# Shaping a minibinder for a Bacillus group-specific protein

A lone phenylalanine stood out on our target, a group-specific protein from Bacillus: it sat on a loop, in a site built mostly from helices. All structures and binding effects here were model predictions, and experiments might show something different.

The target: MQNNNVNDLINAIHDALKANGRTEFHELLRLVNVGRTARDRYTEGELQKALHMMENAGFVDEKREYSINQNK

The 92-residue starting binder: LEELRRLLEALELAIKNKDSKRVDEVVDDILFLMDDINVKLSKEPFASSDLESMISISSKIIKLFEANPKYKMAAKMVEHVKRALEEKLASN

Predicted structure:
């Protein structure tokens, strides 16, 4: 679905983690979906992929929760 | 390499045409491809000439992404992979 751009999701993840700090996966899923309709919601799979991309690029660290890597 | 070159050309065309929806689509395609390249850098050998080309193309992509605040994170993600490409080239 074209309304679920990975770039937009990456921005939403970055903003949510910056605002809230260490965040569990399902809470992050809830946060990135604030204000989105059921039709437009990011799926768990989309979030997982975006987080993997950000982790591979060193922007997030996974310790059973996700956070922004301050050294980036 | 050929896919990265194709996507740069598609990005340039979409920007020229002011087709913001197409730009968004190409930006996403670039992000997925750069992630794939980044993963493969630790697993496979790459020819130095291919690495040099990918570094050059990545620099152009970063400049185009930085022109729009919407793509600032995307530019940083591509910059990360460009640095990984540079490190791989240096170790060849």

The binder's helix 2 faced target residues around N7 and M53, a loop met target N7 and N11, and helix 4 covered that phenylalanine, F59. Each mutant was built from the best binder so far, the incumbent, and compared with it.

## K21E, M34F and V39K

Of these helix 2 residues, only V39 reached the target, grazing its N56. If the binder took on all three mutations, its engagement was predicted to be roughly preserved, so the incumbent stayed. E21 brushed target M1, K39 brushed target H52 and N56, and F34 found no partner, probably too little to matter.

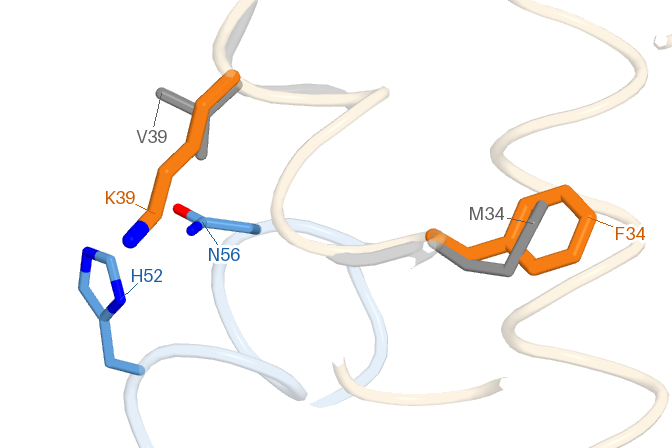
V39K and M34F near target H52 and N56, with old side chains gray, new ones orange and target residues blue. Here and below, any dashes link polar atoms that lie close in one sampled model; the text counts only contacts that most of the models share.

## S59A, K70H and Y71F

S59, in helix 3, had no lasting target contact. In the loop, K70's backbone hydrogen-bonded to target N7 and N11, while Y71 leaned on N7. Engineered into the incumbent, these mutations tightened predicted binding and were carried forward. H70 added hydrogen bonds to target N7 and D8, and F71 still met N7. The extra bonds or the shed hydroxyl may have helped, but neither was tested alone.

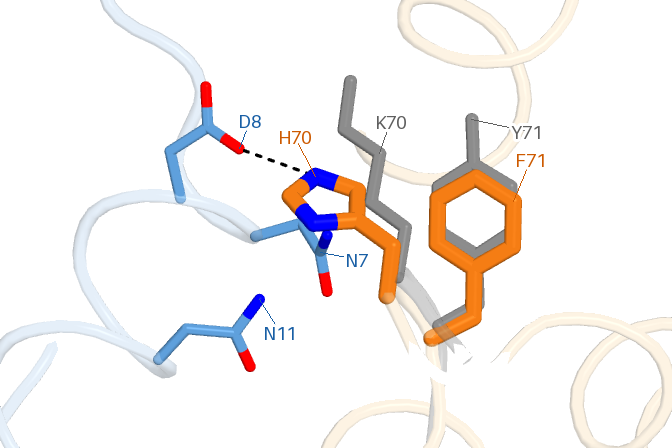
K70H and Y71F beside target N7, D8 and N11.

## M54L, H70K and F71Y

Here both loop residues beside target N7 reverted, and the binder's noncontacting M54, in helix 3, became leucine. The mutant showed poorer predicted binding. K70 kept only the backbone bonds, and Y71 still touched N7. Undoing the loop changes was the likeliest cause.

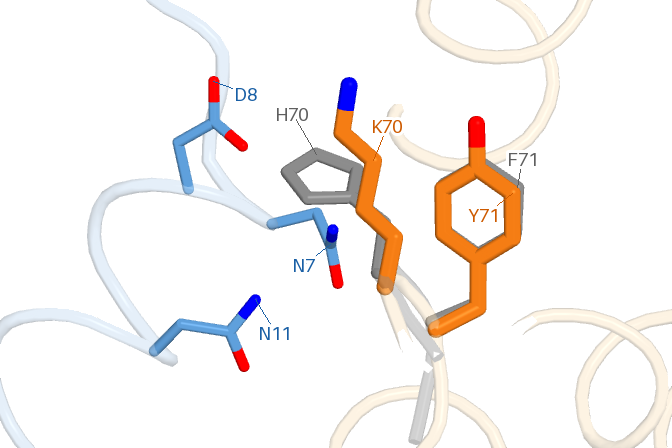
H70K and F71Y with target N7, D8 and N11.

## D28R, F71I and K76Y

D28, in helix 2, hydrogen-bonded to the backbone of target V6 and N7. The loop's F71 touched target N7, and helix 4's K76 touched target F59. With these mutations, expected affinity decreased sharply. No reliable complex emerged. Aspartate can accept hydrogen bonds from backbone amides and arginine's side chain cannot, which may have contributed.

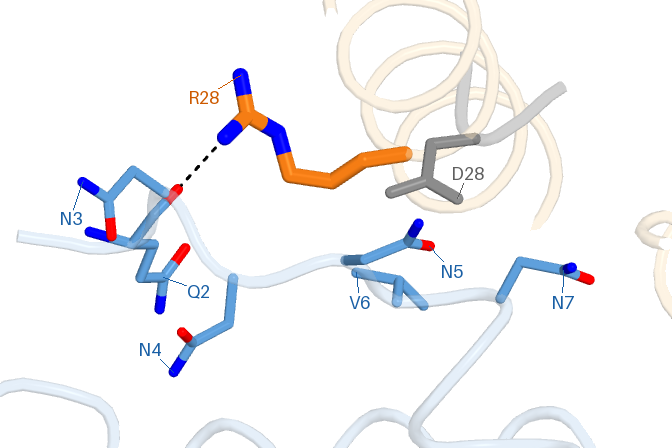
D28R beside target residues Q2 through N7.

## F32E, N38H and K76L

In helix 2, F32 lay against target V6, K49 and M53, and N38 bonded to target N56's backbone; K76 rested on target F59. What happened to predicted binding was that it went far down. E32 formed a salt bridge with K49 but lost V6 and M53, and binder D35 lost its own bridge to K49. H38 merely grazed N56, while L76 retained F59. Charge was apparently a poor trade for hydrophobic packing.

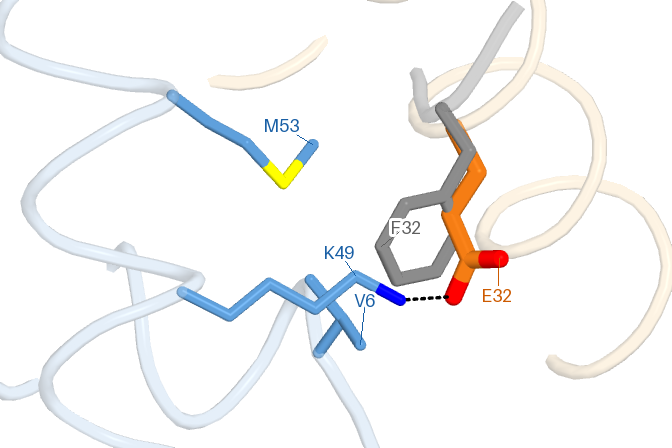
F32E among target V6, K49 and M53.

## V27Y, F32H and K76F

V27, in helix 2, touched target N7; F32 covered the patch around target M53, and K76 met target F59. Once the binder took on these mutations, its modelled engagement was severely impaired. It could not be placed with confidence. Tyrosine may have crowded the interface, or histidine been too polar for that patch.

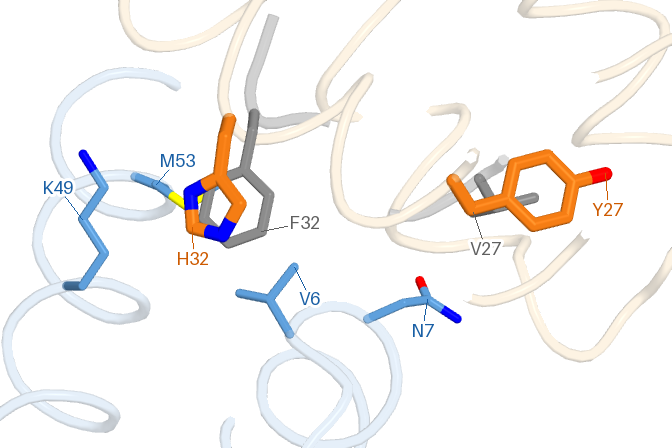
F32H and V27Y near target V6, N7, K49 and M53.

## K76R and H80Y

On helix 4, K76 touched target F59, and H80 hydrogen-bonded to the backbone of target N56 and A57. Introduced into the incumbent, the pair loosened predicted binding. R76 kept F59 and Y80 rested on A57, but the hydrogen bonds vanished, a plausible source of the loss.

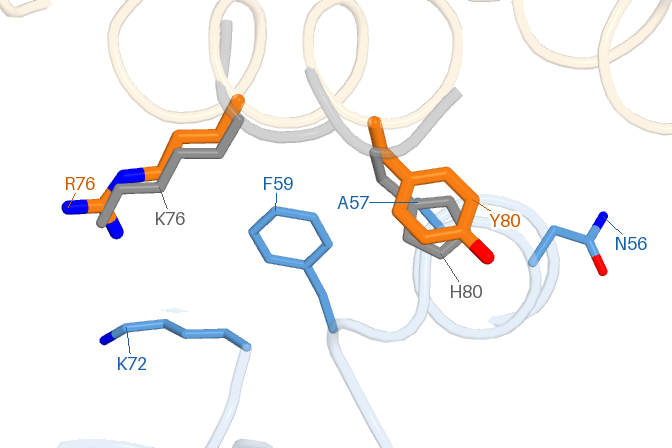
H80Y and K76R with target N56, A57, F59 and K72.

## K18G and V26T

Neither K18, in a loop, nor V26, in helix 2, steadily touched the target. This mutant showed essentially unchanged predicted binding and was not kept. The replacements made no steady contact either, which probably explained the indifference.

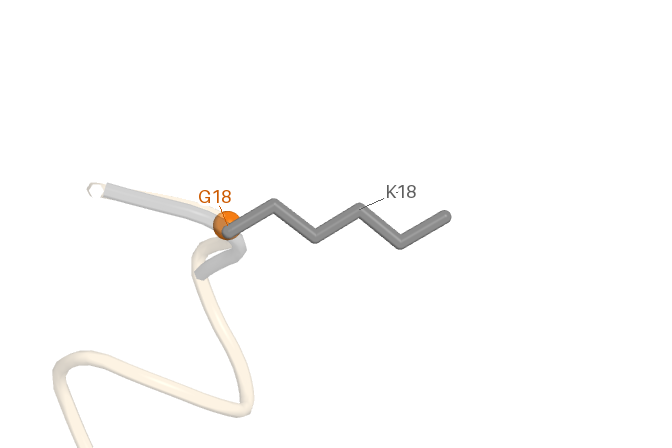
K18G, with no target residue close enough to draw.

## D28W, D35Y and H80Y

D28 and H80 both held target backbone, while D35, in helix 2, formed a salt bridge with target K49 and a hydrogen bond with target N56. With all three replaced, computed affinity decreased steeply. No trustworthy arrangement was found, perhaps because bulky aromatics could not reproduce those polar links.

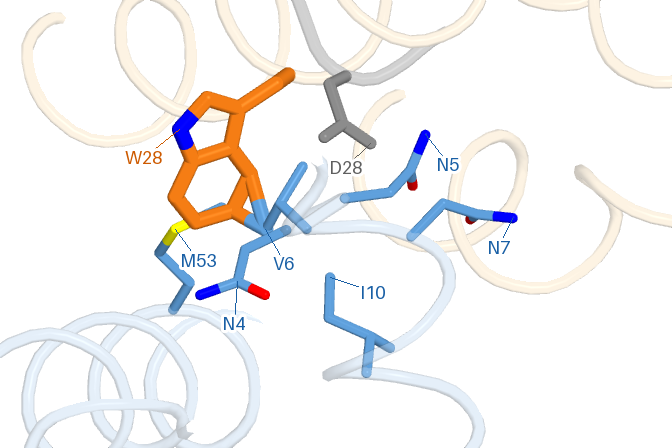
D28W near target N4, N5, V6, N7, I10 and M53.

## F71Y, M77F and H80Y

M77, in helix 4, nestled among target I10, M53, M54, A57 and F59; F71 met target N7, and H80 held target backbone. Predicted binding went down with these mutations. Y71 kept its contact, but F77 lost target I10 and M54, Y80 lacked the backbone bonds, and binder D35 lost its bond to target N56. A rigid ring may have fitted less well than flexible methionine.

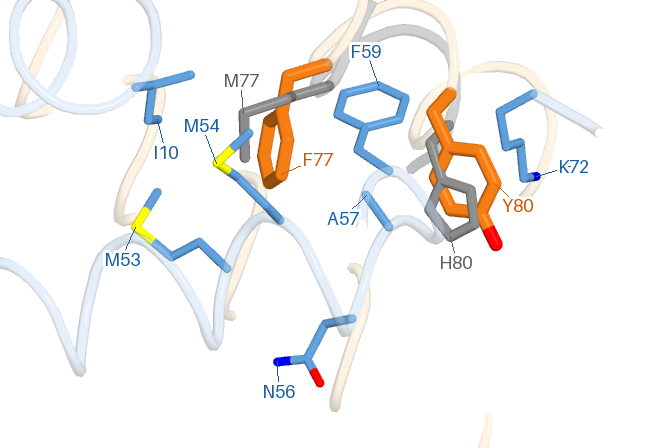
M77F and H80Y among target I10, M53, M54, N56, A57 and F59.

## E52K, H70K and M77Q

E52, in helix 3, had no target partner, H70 bonded to target N7, D8 and N11, and M77 occupied the hydrophobic cluster. If the binder took on this trio, its engagement was expected to be greatly impaired. Its placement became uncertain. Burying glutamine's polar amide among greasy side chains was a likely cost.

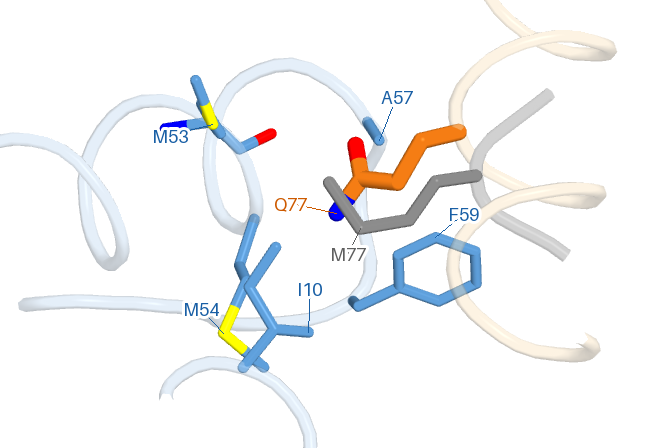
M77Q amid target I10, M53, M54, A57 and F59.

## M73L and H80M

M73, in helix 4, lay against target I10, H14 and F59, while H80 held the backbone of target N56 and A57. Built into the incumbent, these mutations loosened modelled binding. L73 additionally reached target N11 and M80 reached F59, but the extra packing seemingly could not replace histidine's hydrogen bonds.

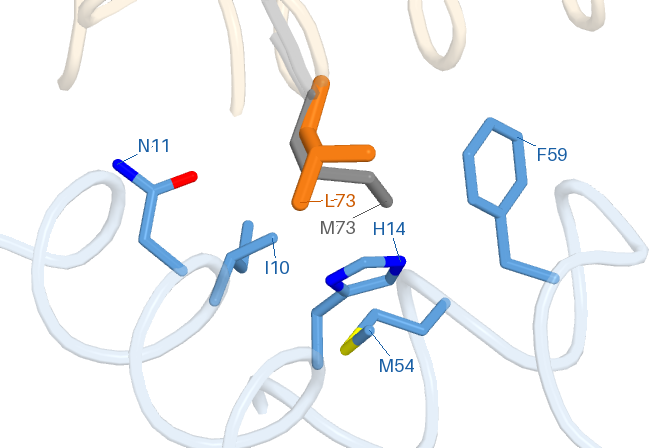
M73L beside target I10, N11, H14, M54 and F59.

## D24N, H70Y and M73L

D24, in helix 2, skimmed target N5; H70 bonded around target N7, and M73 touched target I10, H14 and F59. The mutant showed poorer computed binding. N24 gained a backbone bond to N5, Y70 lost the side-chain bond to N7 while still engaging target D8, and L73 kept methionine's partners. These contacts offered no clear explanation.

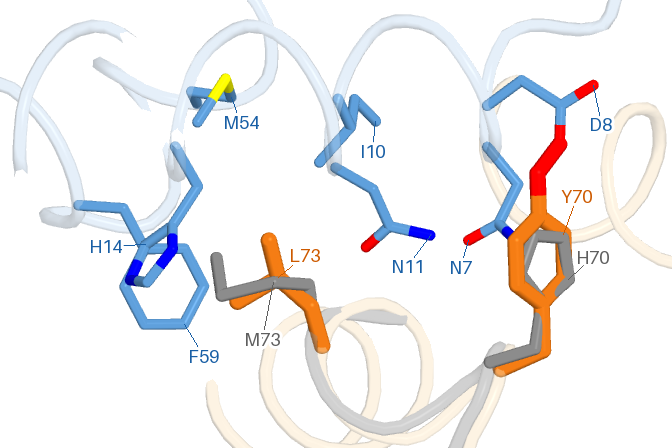
M73L and H70Y near target N7, D8, I10, N11, H14 and F59.

## M54R and K76R

The binder's M54, in helix 3, made no steady target contact, and K76 lay on target F59. With arginine at both positions, predicted affinity increased, making this the incumbent. R54 found no partner and R76 still met F59, so the contacts left the gain unexplained. It did suggest that H80Y had been the liability when paired with K76R.

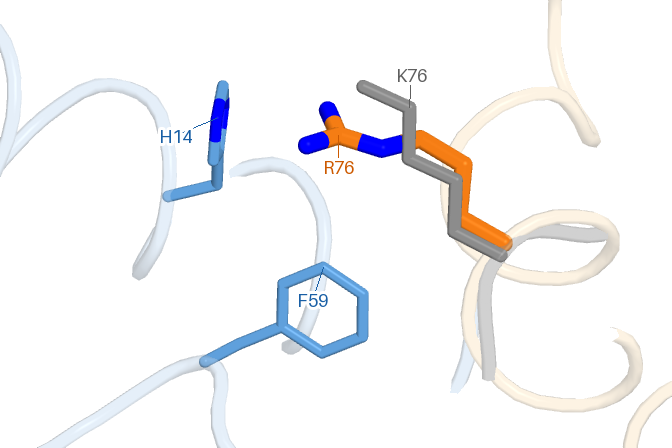
K76R beside target H14 and F59.

## L1S, K63P and H70K

L1, at the chain's start, and K63, in helix 3, lacked target partners, whereas H70 bonded through both backbone and side chain. What happened to predicted binding was that it went up, and all three mutations were kept. S1 and P63 made no steady contact, and K70 retained only the backbone bonds to target N7 and N11. That did not explain the gain, but histidine's extra bonds appeared dispensable.

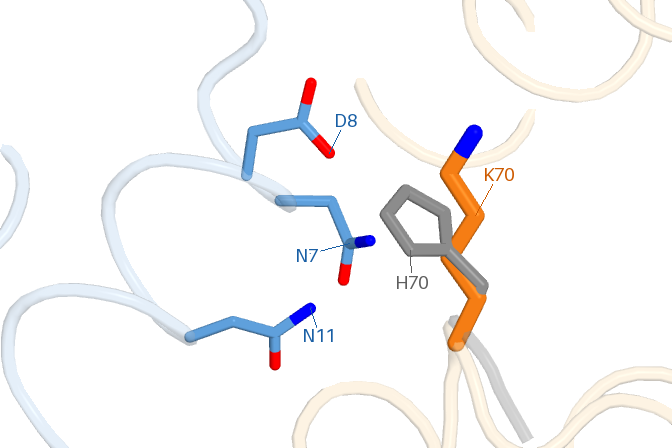
H70K with target N7, D8 and N11.

## F32R, F71N and R76V

F32 covered target V6, K49 and M53, F71 touched target N7, and R76 touched target F59. When the binder took on these mutations, its predicted engagement was badly impaired. No dependable complex resulted. Arginine at 32 might have been repelled by K49 while giving up aromatic packing.

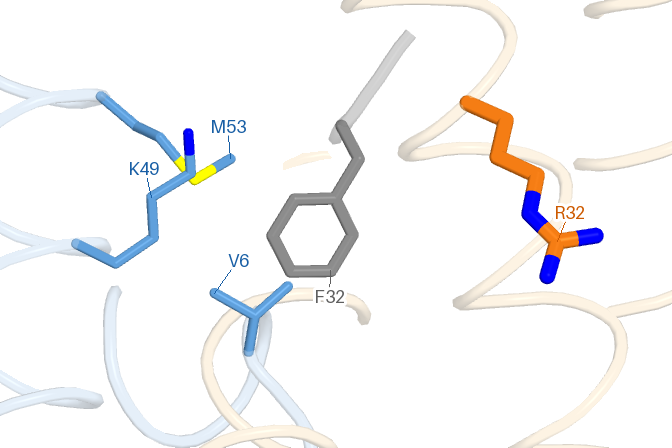
F32R, laid onto the earlier design's pose, near target V6, K49 and M53.

## S59A, Y71F, M54R, K76R, L1S and K63P together

The overall best carried these six mutations, with position 70 back at lysine. It was predicted to bind far better than the start, through a confidently modelled interface.

The final binder: SEELRRLLEALELAIKNKDSKRVDEVVDDILFLMDDINVKLSKEPFASSDLESRISISAKIIPLFEANPKFKMAARMVEHVKRALEEKLASN

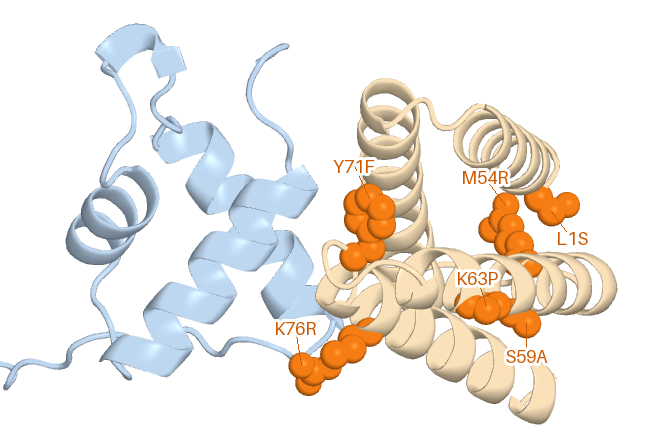
The final complex, with the target pale blue, the binder pale orange and side chains differing from the start as orange spheres.

So what did this target want? The predictions favored hydrophobic packing framed by polar links. Binder F32 covered target V6, K49 and M53, and flexible methionines at 73 and 77 fitted around target I10 and F59. Binder D28, N38 and H80 hydrogen-bonded to target backbone, while acidic D35 paired with target K49.

Against target N7, the favored design placed nonpolar V27, L31 and F71. Position 70 bonded through its backbone as either lysine or histidine, and a long, basic side chain at 76 lay on target F59.

The predictions disfavored mutants with charged or polar residues at 32, a ring or amide at 77, bulk at 28, leucine at 73, or tyrosine or methionine at 80. Because mutations always came in groups, each preference remained an inference.